The target is a RidA family protein from Alphaproteobacteria.

Target sequence: MLKSITASDILAPFSAYSHGVVVPENSRLLFCSGQLGIAPDGMVPEGCAAQARLCFANIEAVLREAGMSLSNIVRINAFVTAREHLAPYMDVRNALFPAPYPASTLMIVSGFSRPEFVVEVEAVAAGPA

Starting minibinder sequence: MIKTYEFNGKKVKVEVSDDAISDDAVVDKKKGKYLVVAQTKKGKLVVVIFDKDGKIVYRRESN

Structure prediction before any mutation:
């Protein structure tokens, strides 16, 4: 069982994330490559929220190939291209993950391989061996 | 529940397992395809692609 960590002597989490997550001994790990907001047929929807939903849907497809689900995610790294994308991204993430939350990093970056992409998400998942 | 979407003058229906809290749509103007990406109240993700005739050619709902 994953163990969510909150350190009592630093600023408490102010969004849907944990300070850390401890993975049980002898767990198998899945490192998902970063996913962009692109549909299986190459369509890229306009807007960060739609792209973020595709990022997580693509990640879920990868998880399923390993017999895992979104509930196995222990860490999320997310990258957006502008400050205005922070809130729409977080709305998508927060609706997908109940407590205890994954560990999370969210950064603003200058861009991705194509200018229409505004968000990329990568994940680490853990499950029983 | 069933959500109805309209594009290119056609109505298409998508069954989702619970209430949708958001959805987004885009039309691929080169081929007239229509993409729906929905997120449900129970944290499920639904991706559906329709062809120009309103037929579903791809559907995935997360577990």
């Amino acid at each position: 069982m994953l163990k969510s960590i909150t350190a009592s002597d630093i600023l408490a989490p102010f969004s849907a994330y944990s300070h850390g997550v401890v993975v049980p001994e002898n767990s198998r790990l899945l490192f998902c490559s970063g996913q962009l907001g692109i549909a299986p047929d190459g369509m890229v929807p306009e807007g960060c929220a739609a792209q973020a939903r595709l990022c997580f849907a693509n990640i879920e497809a990868v998880l399923r190939e390993a017999g895992m689900s979104l509930s196995n995610i222990v860490r999320i790294n997310a990258f957006v291209t502008a400050r205005e994308h922070l809130a729409p991204y977080m709305d998508v993430r927060n609706a997908l993950f109940p407590a205890p939350y994954p560990a999370s990093t969210l950064m603003i970056v200058s861009g991705f391989s194509r200018p229409e992409f505004v968000v990329e998400v990568e994940a680490v998942a853990a499950g029983p061996a | 529940m069933i959500k109805t979407y309209e594009f290119n003058g056609k109505k298409v229906k998508v069954e989702v397992s619970d209430d949708a809290i958001s959805d987004d749509a885009v039309v691929d103007k080169k081929k007239g395809k229509y993409l729906v990406v929905a997120q449900t109240k129970k944290g499920k993700l639904v991706v559906v692609i329709f062809d120009k005739d309103g037929k579903i050619v791809y559907r995935r709902e997360s577990n």

Every structure and effect described here rests on a computer model and its assessment of the interface, not on measurement.

## Candidate 1

Carrying Ile21Val + Ile49Glu, the binder is predicted to bind worse than the starting design, which remains the baseline. No reliable binding geometry emerges. Binder Ile21 has no lasting target contact, whereas Ile49 rests against target Asp41 and Met43. A glutamate there plausibly repels the aspartate and suits the nonpolar methionine poorly.

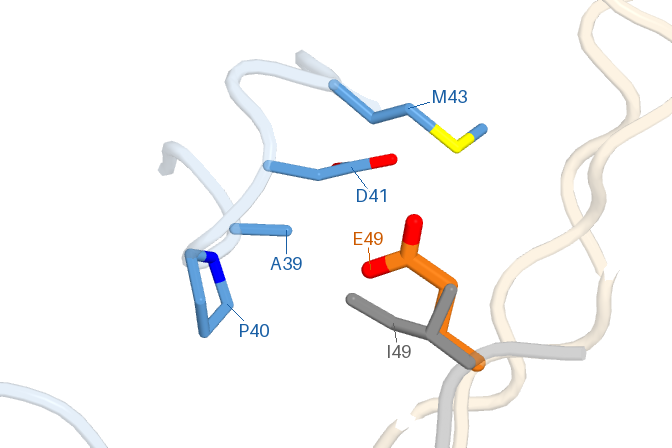
Ile49Glu near target Asp41 and Met43, with the old side chain gray, the new one orange and target residues blue. These views use one predicted model apiece and draw its polar contacts as dashes; a bond that most other predictions lack is treated as absent in the text.

## Candidate 2

Once Gln39Gly + Tyr58Asp + Asn63Lys is introduced, the predicted interaction weakens, and the baseline stands. The binder's placement becomes uncertain. In the baseline, its Gln39 hydrogen-bonds to target Arg53 and the Val92 backbone, Tyr58 meets target Pro40, and Asn63 hydrogen-bonds to target Arg64. Losing any of these could matter.

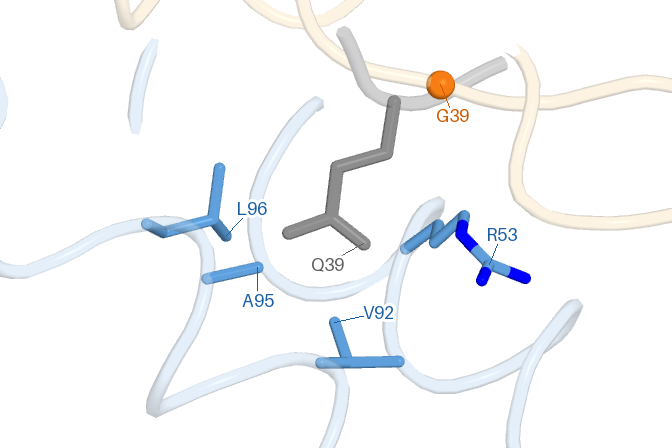
Gln39Gly beside target Arg53, Val92 and Leu96.

## Candidate 3

For Ser22Glu + Asn63Gln, predicted binding is about steady, and neither substitution is kept. Binder position 22 only grazes target Arg53 in either form. Gln63 exchanges a hydrogen bond to target Arg64 for simple contact, while its backbone bonds to target Glu60, apparently an even trade.

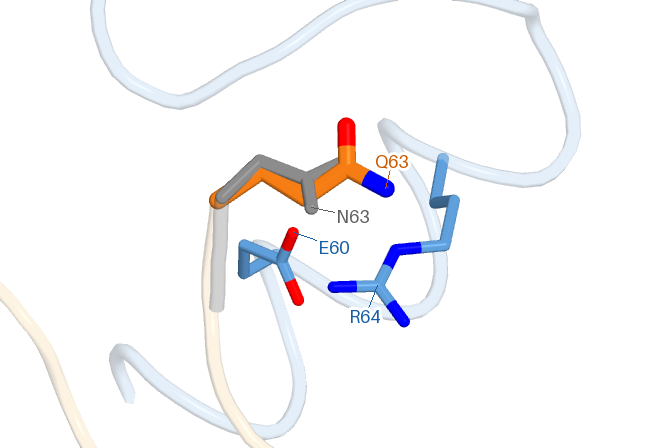
Asn63Gln beside target Glu60 and Arg64.

## Candidate 4

Should Asp24Ser + Lys33Gln + Ile49Leu be adopted, the target is expected to be held more weakly, so the baseline stays. No dependable complex is obtained. Serine cannot reproduce the salt bridge from binder Asp24 to target Arg53, and the other substitutions alter side chains touching target Met43. Their effects cannot be separated.

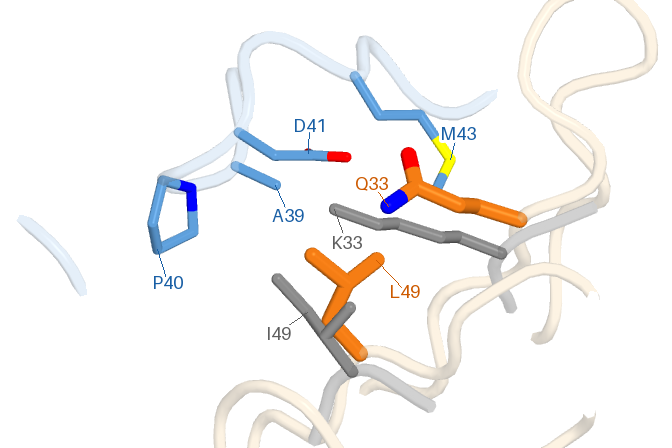
Ile49Leu and Lys33Gln near target Asp41 and Met43.

## Candidate 5

Relative to the baseline, Val37Ile + Ala38Ile + Arg60Tyr makes the modelled interaction stronger, and all three are carried forward. The larger Ile37 keeps target Arg53 and Leu54 as partners and also reaches Pro45 and Ala50. Binder Ile38 makes no consistent contact.

Binder Arg60 forms a salt bridge with target Glu60 but lies near the like-charged Arg64. Tyr60 instead lies along target Ala57, Glu60, Ala61 and Arg64, hydrogen-bonding to Glu60. Fuller packing and relief of repulsion may both contribute.

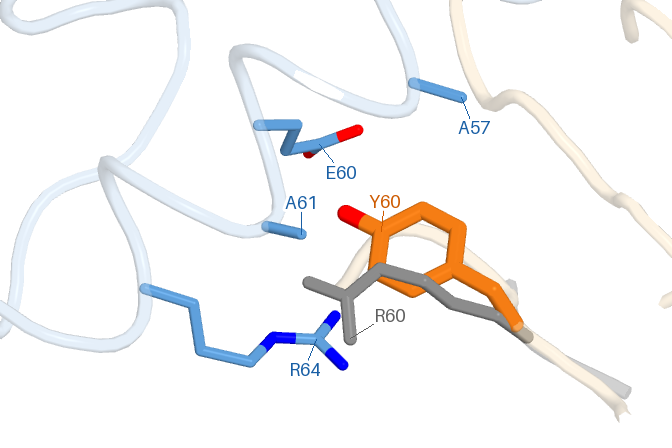
Arg60Tyr beside target Ala57, Glu60, Ala61 and Arg64.

## Candidate 6

Val47Glu + Tyr60Arg probably impairs binding, according to the model, and is discarded. Binder Glu47 still touches target Leu54, but sets a charge against a hydrocarbon side chain. Binder Arg60 again approaches target Arg64, now without its salt bridge to Glu60. Either mismatch could be responsible.

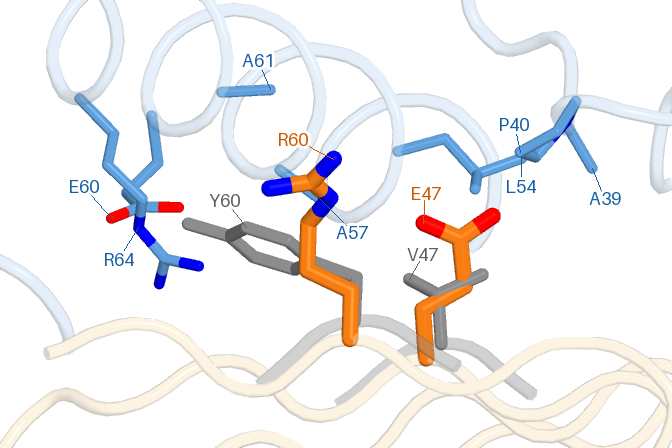
Tyr60Arg and Val47Glu with target Leu54, Glu60 and Arg64.

## Candidate 7

Carrying Leu45Ala + Ile49Val + Asn63Leu, the binder is predicted to bind far worse than the baseline, which is retained. Its position on the target is unresolved. Binder Leu45 normally nestles among target Arg53, Phe56, Ala57 and Leu96, a space alanine probably underfills. The other substitutions shorten a side chain facing target Met43 and remove a hydrogen-bonding amide near target Arg64.

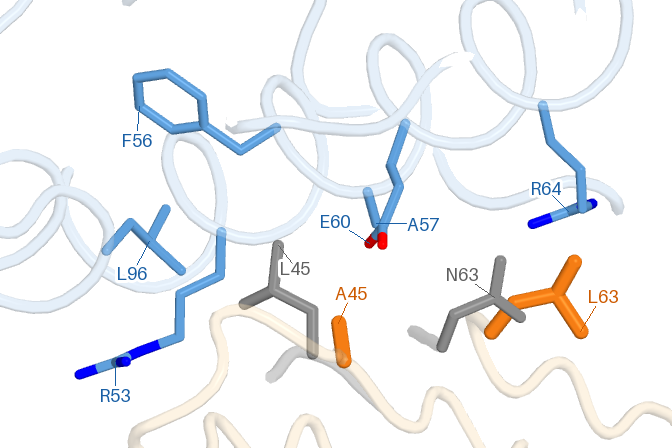
Leu45Ala and Asn63Leu with target Phe56, Arg64 and Leu96.

## Candidate 8

Once Lys33Tyr + Leu35Arg + Ser62His is introduced, the computed interaction weakens sharply, and the set is dropped. No trustworthy arrangement is found. Arginine may be too long and polar to replace binder Leu35 against target Ala39 and Met43. The contact of Lys33 with target Asp41 and the hydrogen bond from Ser62 to target Glu60 are also at risk.

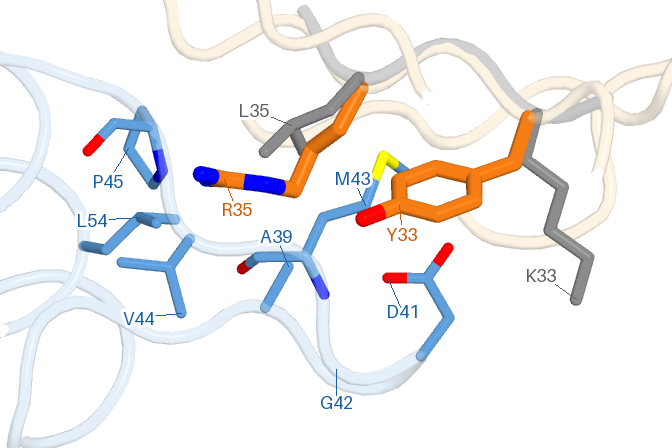
Leu35Arg and Lys33Tyr, superimposed on the earlier design's pose, near target Ala39, Asp41 and Met43.

## Candidate 9

For Asp28Leu + Gly43Leu + Glu61Asp, predicted binding is much lower, and the baseline holds. Beforehand, binder Asp28 touches target Met43, Gly43 skims target Ala95 and Leu96, and the Glu61 backbone bonds to target Arg64. The candidate cannot be placed reliably, so the cause stays open.

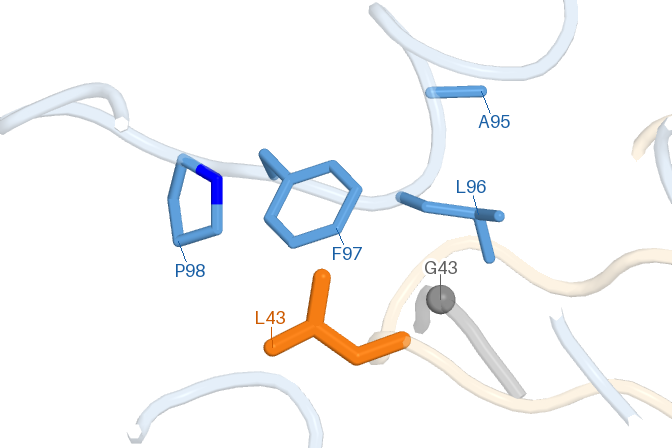
Gly43Leu near target Ala95, Leu96, Phe97 and Pro98.

## Candidate 10

With Ser22Ala + Ser62Thr adopted, the target is expected to be held more tightly, and this becomes the baseline. The serines' current hydrogen bonds, to target Arg53 and Glu60 respectively, are lost. However, Thr62, with its extra methyl group, fits against target Glu60 and Leu70. Binder Tyr60 leaves target Ala57 but gains hydrogen bonds to the target backbone at Glu60 and Ala61, and the Asn63 backbone bonds to target Glu60. Better seating of the binder's tail may outweigh the losses.

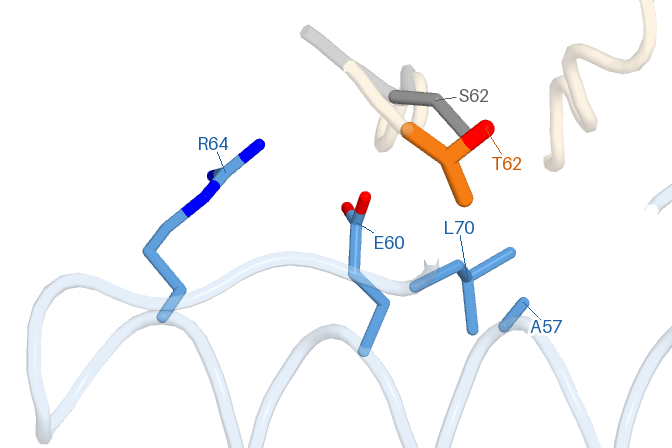
Ser62Thr beside target Glu60 and Leu70.

## Candidate 11

Relative to the baseline, Tyr58Phe makes the predicted interaction neither appreciably stronger nor weaker, and tyrosine stays. Either ring rests on target Pro40, suggesting that the hydroxyl adds little.

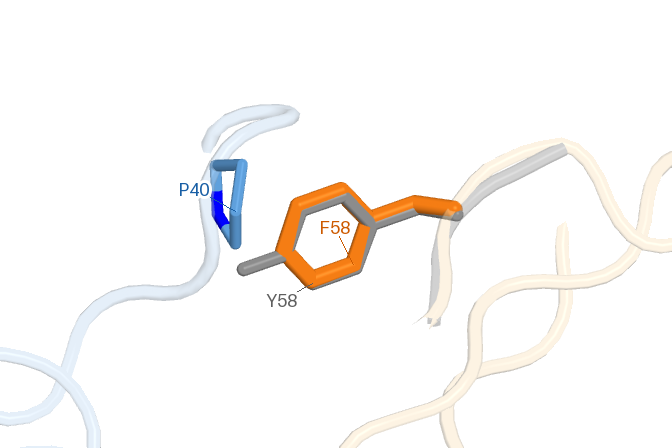
Tyr58Phe beside target Pro40.

## Candidate 12

Val26Tyr + Asn63Gln probably improves binding, as modelled, and both enter the baseline. Binder Tyr26 spans target Met43 and Pro45, where valine reaches only Pro45, and binder Leu35 regains contact with that proline. Gln63 keeps its backbone bond to target Glu60 and adds contact with Ser69. Since Asn63Gln brings no evident gain in candidate 3, the ring is the likelier contributor, though it is not tested alone.

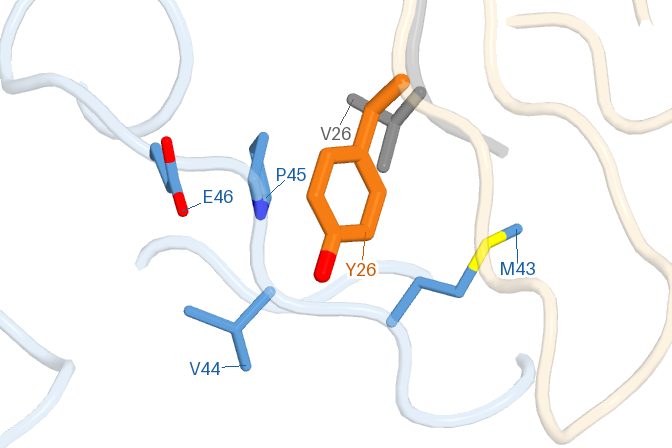
Val26Tyr beside target Met43, Val44 and Pro45.

## Candidate 13

Carrying Gln39Leu, the binder is predicted to bind worse than the baseline, so glutamine remains. Its amide hydrogen-bonds to target Arg53 and the Val92 backbone, and the side chain also touches target Leu96. Leucine, similar in size but nonpolar, meets only target Ala95. The site appears to reward polar bonding.

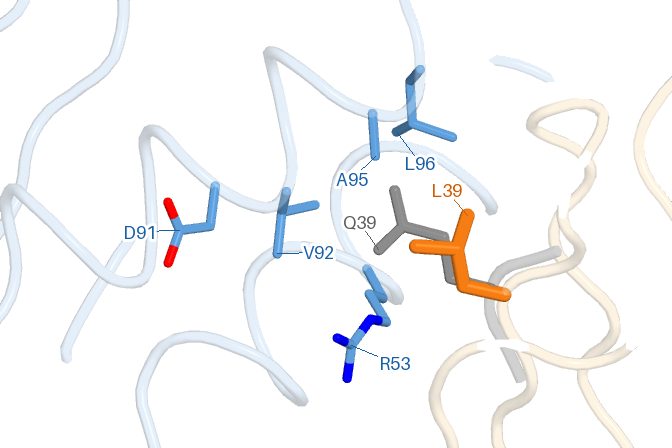
Gln39Leu among target Arg53, Val92, Ala95 and Leu96.

## Candidate 14

Once Gln39Val is introduced, the modelled interaction weakens, and the baseline is kept. The short valine retains contact with target Arg53 but neither hydrogen bond, and binder Tyr26 shifts from target Met43 toward Ala50. Glutamine's reach and polarity both seem useful.

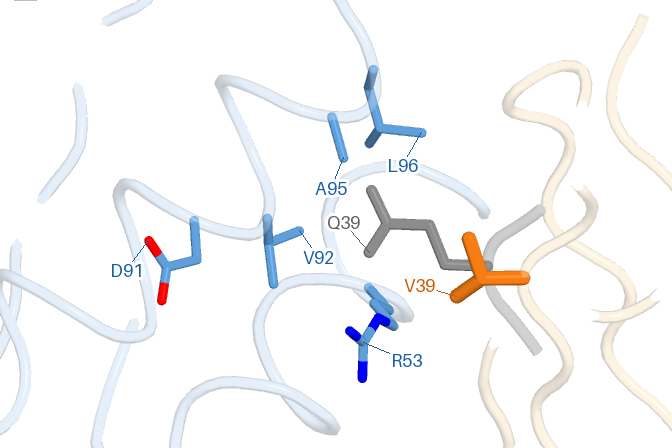
Gln39Val among target Arg53, Val92, Ala95 and Leu96.

## Candidate 15

For Leu45Phe, computed binding is far lower, and leucine is retained. The ring meets the same target residues: Arg53, Phe56, Ala57 and Leu96. Yet binder Gln39 loses its packing with target Val92, and Tyr60 loses its packing with target Glu60 and its bond to that residue's backbone. The extra bulk may wedge neighboring contacts apart.

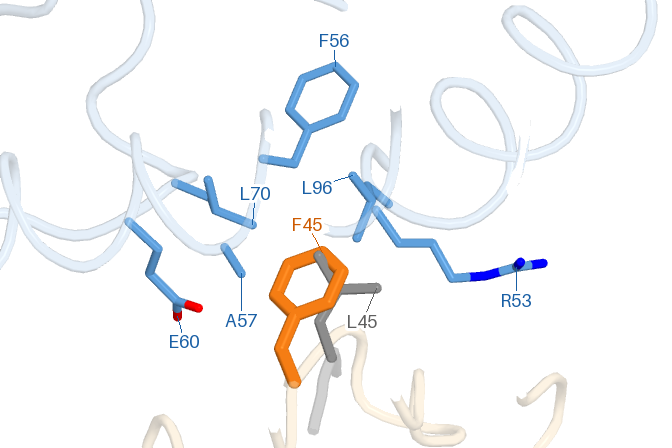
Leu45Phe among target Arg53, Phe56, Ala57 and Leu96.

## Candidate 16

Should Tyr34Leu be adopted, the model predicts that the target will be held more tightly, and the substitution joins the baseline. Both side chains make only marginal contact with target Met43, so the contacts do not explain the gain.

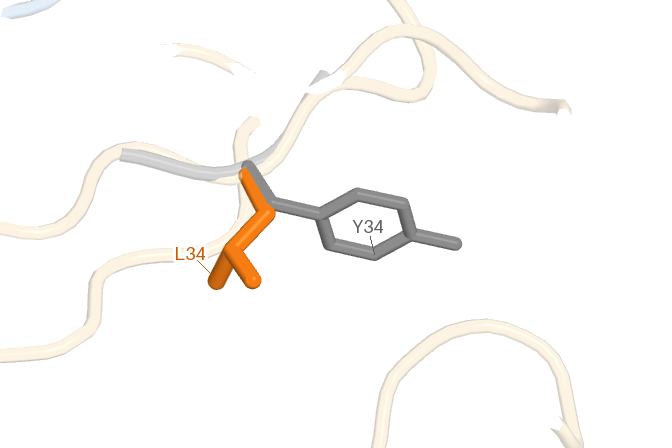
Tyr34Leu, with no target residue near enough to be drawn.

## Candidate 17

Relative to the baseline, Gly43Phe + Leu45Ile + Gln63His leaves the predicted interaction about as strong, and is not kept. Binder Ile45 holds target Arg53 and Leu96 but loses Phe56 and Ala57. Binder Phe43 spreads over target Ala95, Leu96, Phe97 and Pro98, which may compensate. His63 preserves glutamine's contacts.

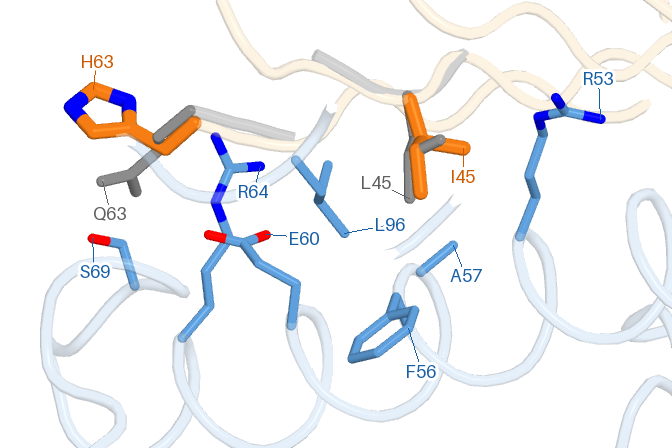
Leu45Ile and Gln63His with target Arg53, Glu60, Ser69 and Leu96.

## Candidate 18

Leu34Tyr + Leu45Gln is predicted to impair binding severely, leaving the baseline in place. No convincing complex emerges. The first substitution undoes the gain of candidate 16, and the second probably adds the cost of burying an amide beside target Phe56 and Leu96.

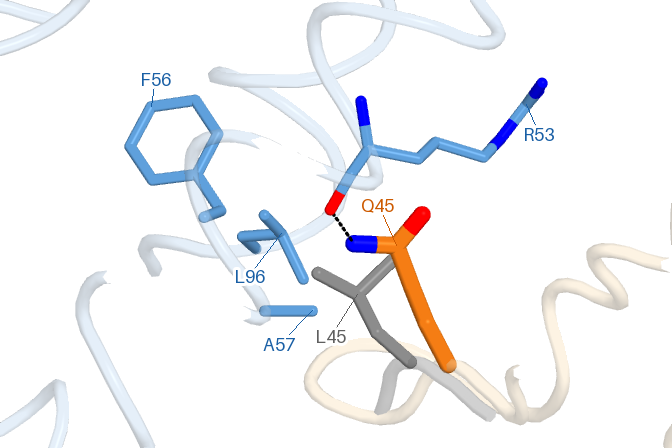
Leu45Gln among target Arg53, Phe56, Ala57 and Leu96.

## What the predictions favor

The best design is candidate 16, predicted to bind far better than the start through a confidently modelled interface. It carries Ser22Ala + Val26Tyr + Tyr34Leu + Val37Ile + Ala38Ile + Arg60Tyr + Ser62Thr + Asn63Gln.

Final sequence: MIKTYEFNGKKVKVEVSDDAIADDAYVDKKKGKLLVIIQTKKGKLVVVIFDKDGKIVYRYETQ

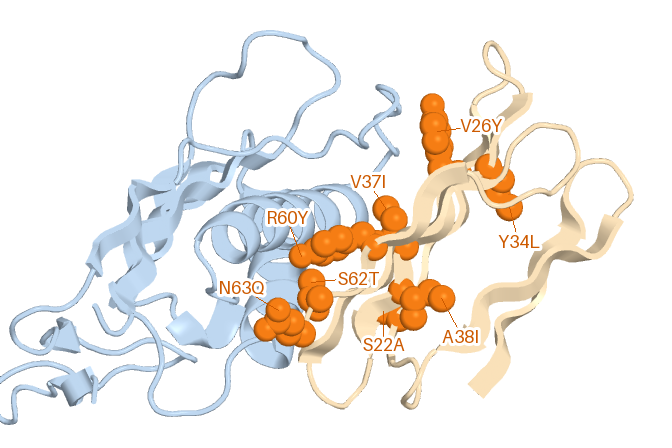
The final complex, with the target pale blue, the binder pale orange and side chains that differ from the start as orange spheres.

The predictions favor a largely nonpolar sheet face with well-placed polar anchors. The clearest preferences are binder Gln39, bonding to target Arg53 and Val92, and Leu45, an aliphatic side chain sized for the space by target Phe56 and Leu96. Leucine is also preferred to tyrosine at binder position 34, for unclear reasons.

Combined substitutions give less direct support to aliphatic residues at binder positions 35, 37, 47 and 49, and a ring at 26, covering target Met43, Pro45 and Leu54. They likewise favor binder Asp24 opposite target Arg53, and uncharged Tyr60 and Thr62 around target Glu60. Tyrosine or phenylalanine at binder position 58 suits target Pro40.

The predictions argue against replacing the Gln39 amide with a nonpolar group or putting phenylalanine at binder position 45. More tentatively, they disfavor a tiny or polar residue at 45, charges at 35, 47 or 49, and a positive charge facing target Arg64.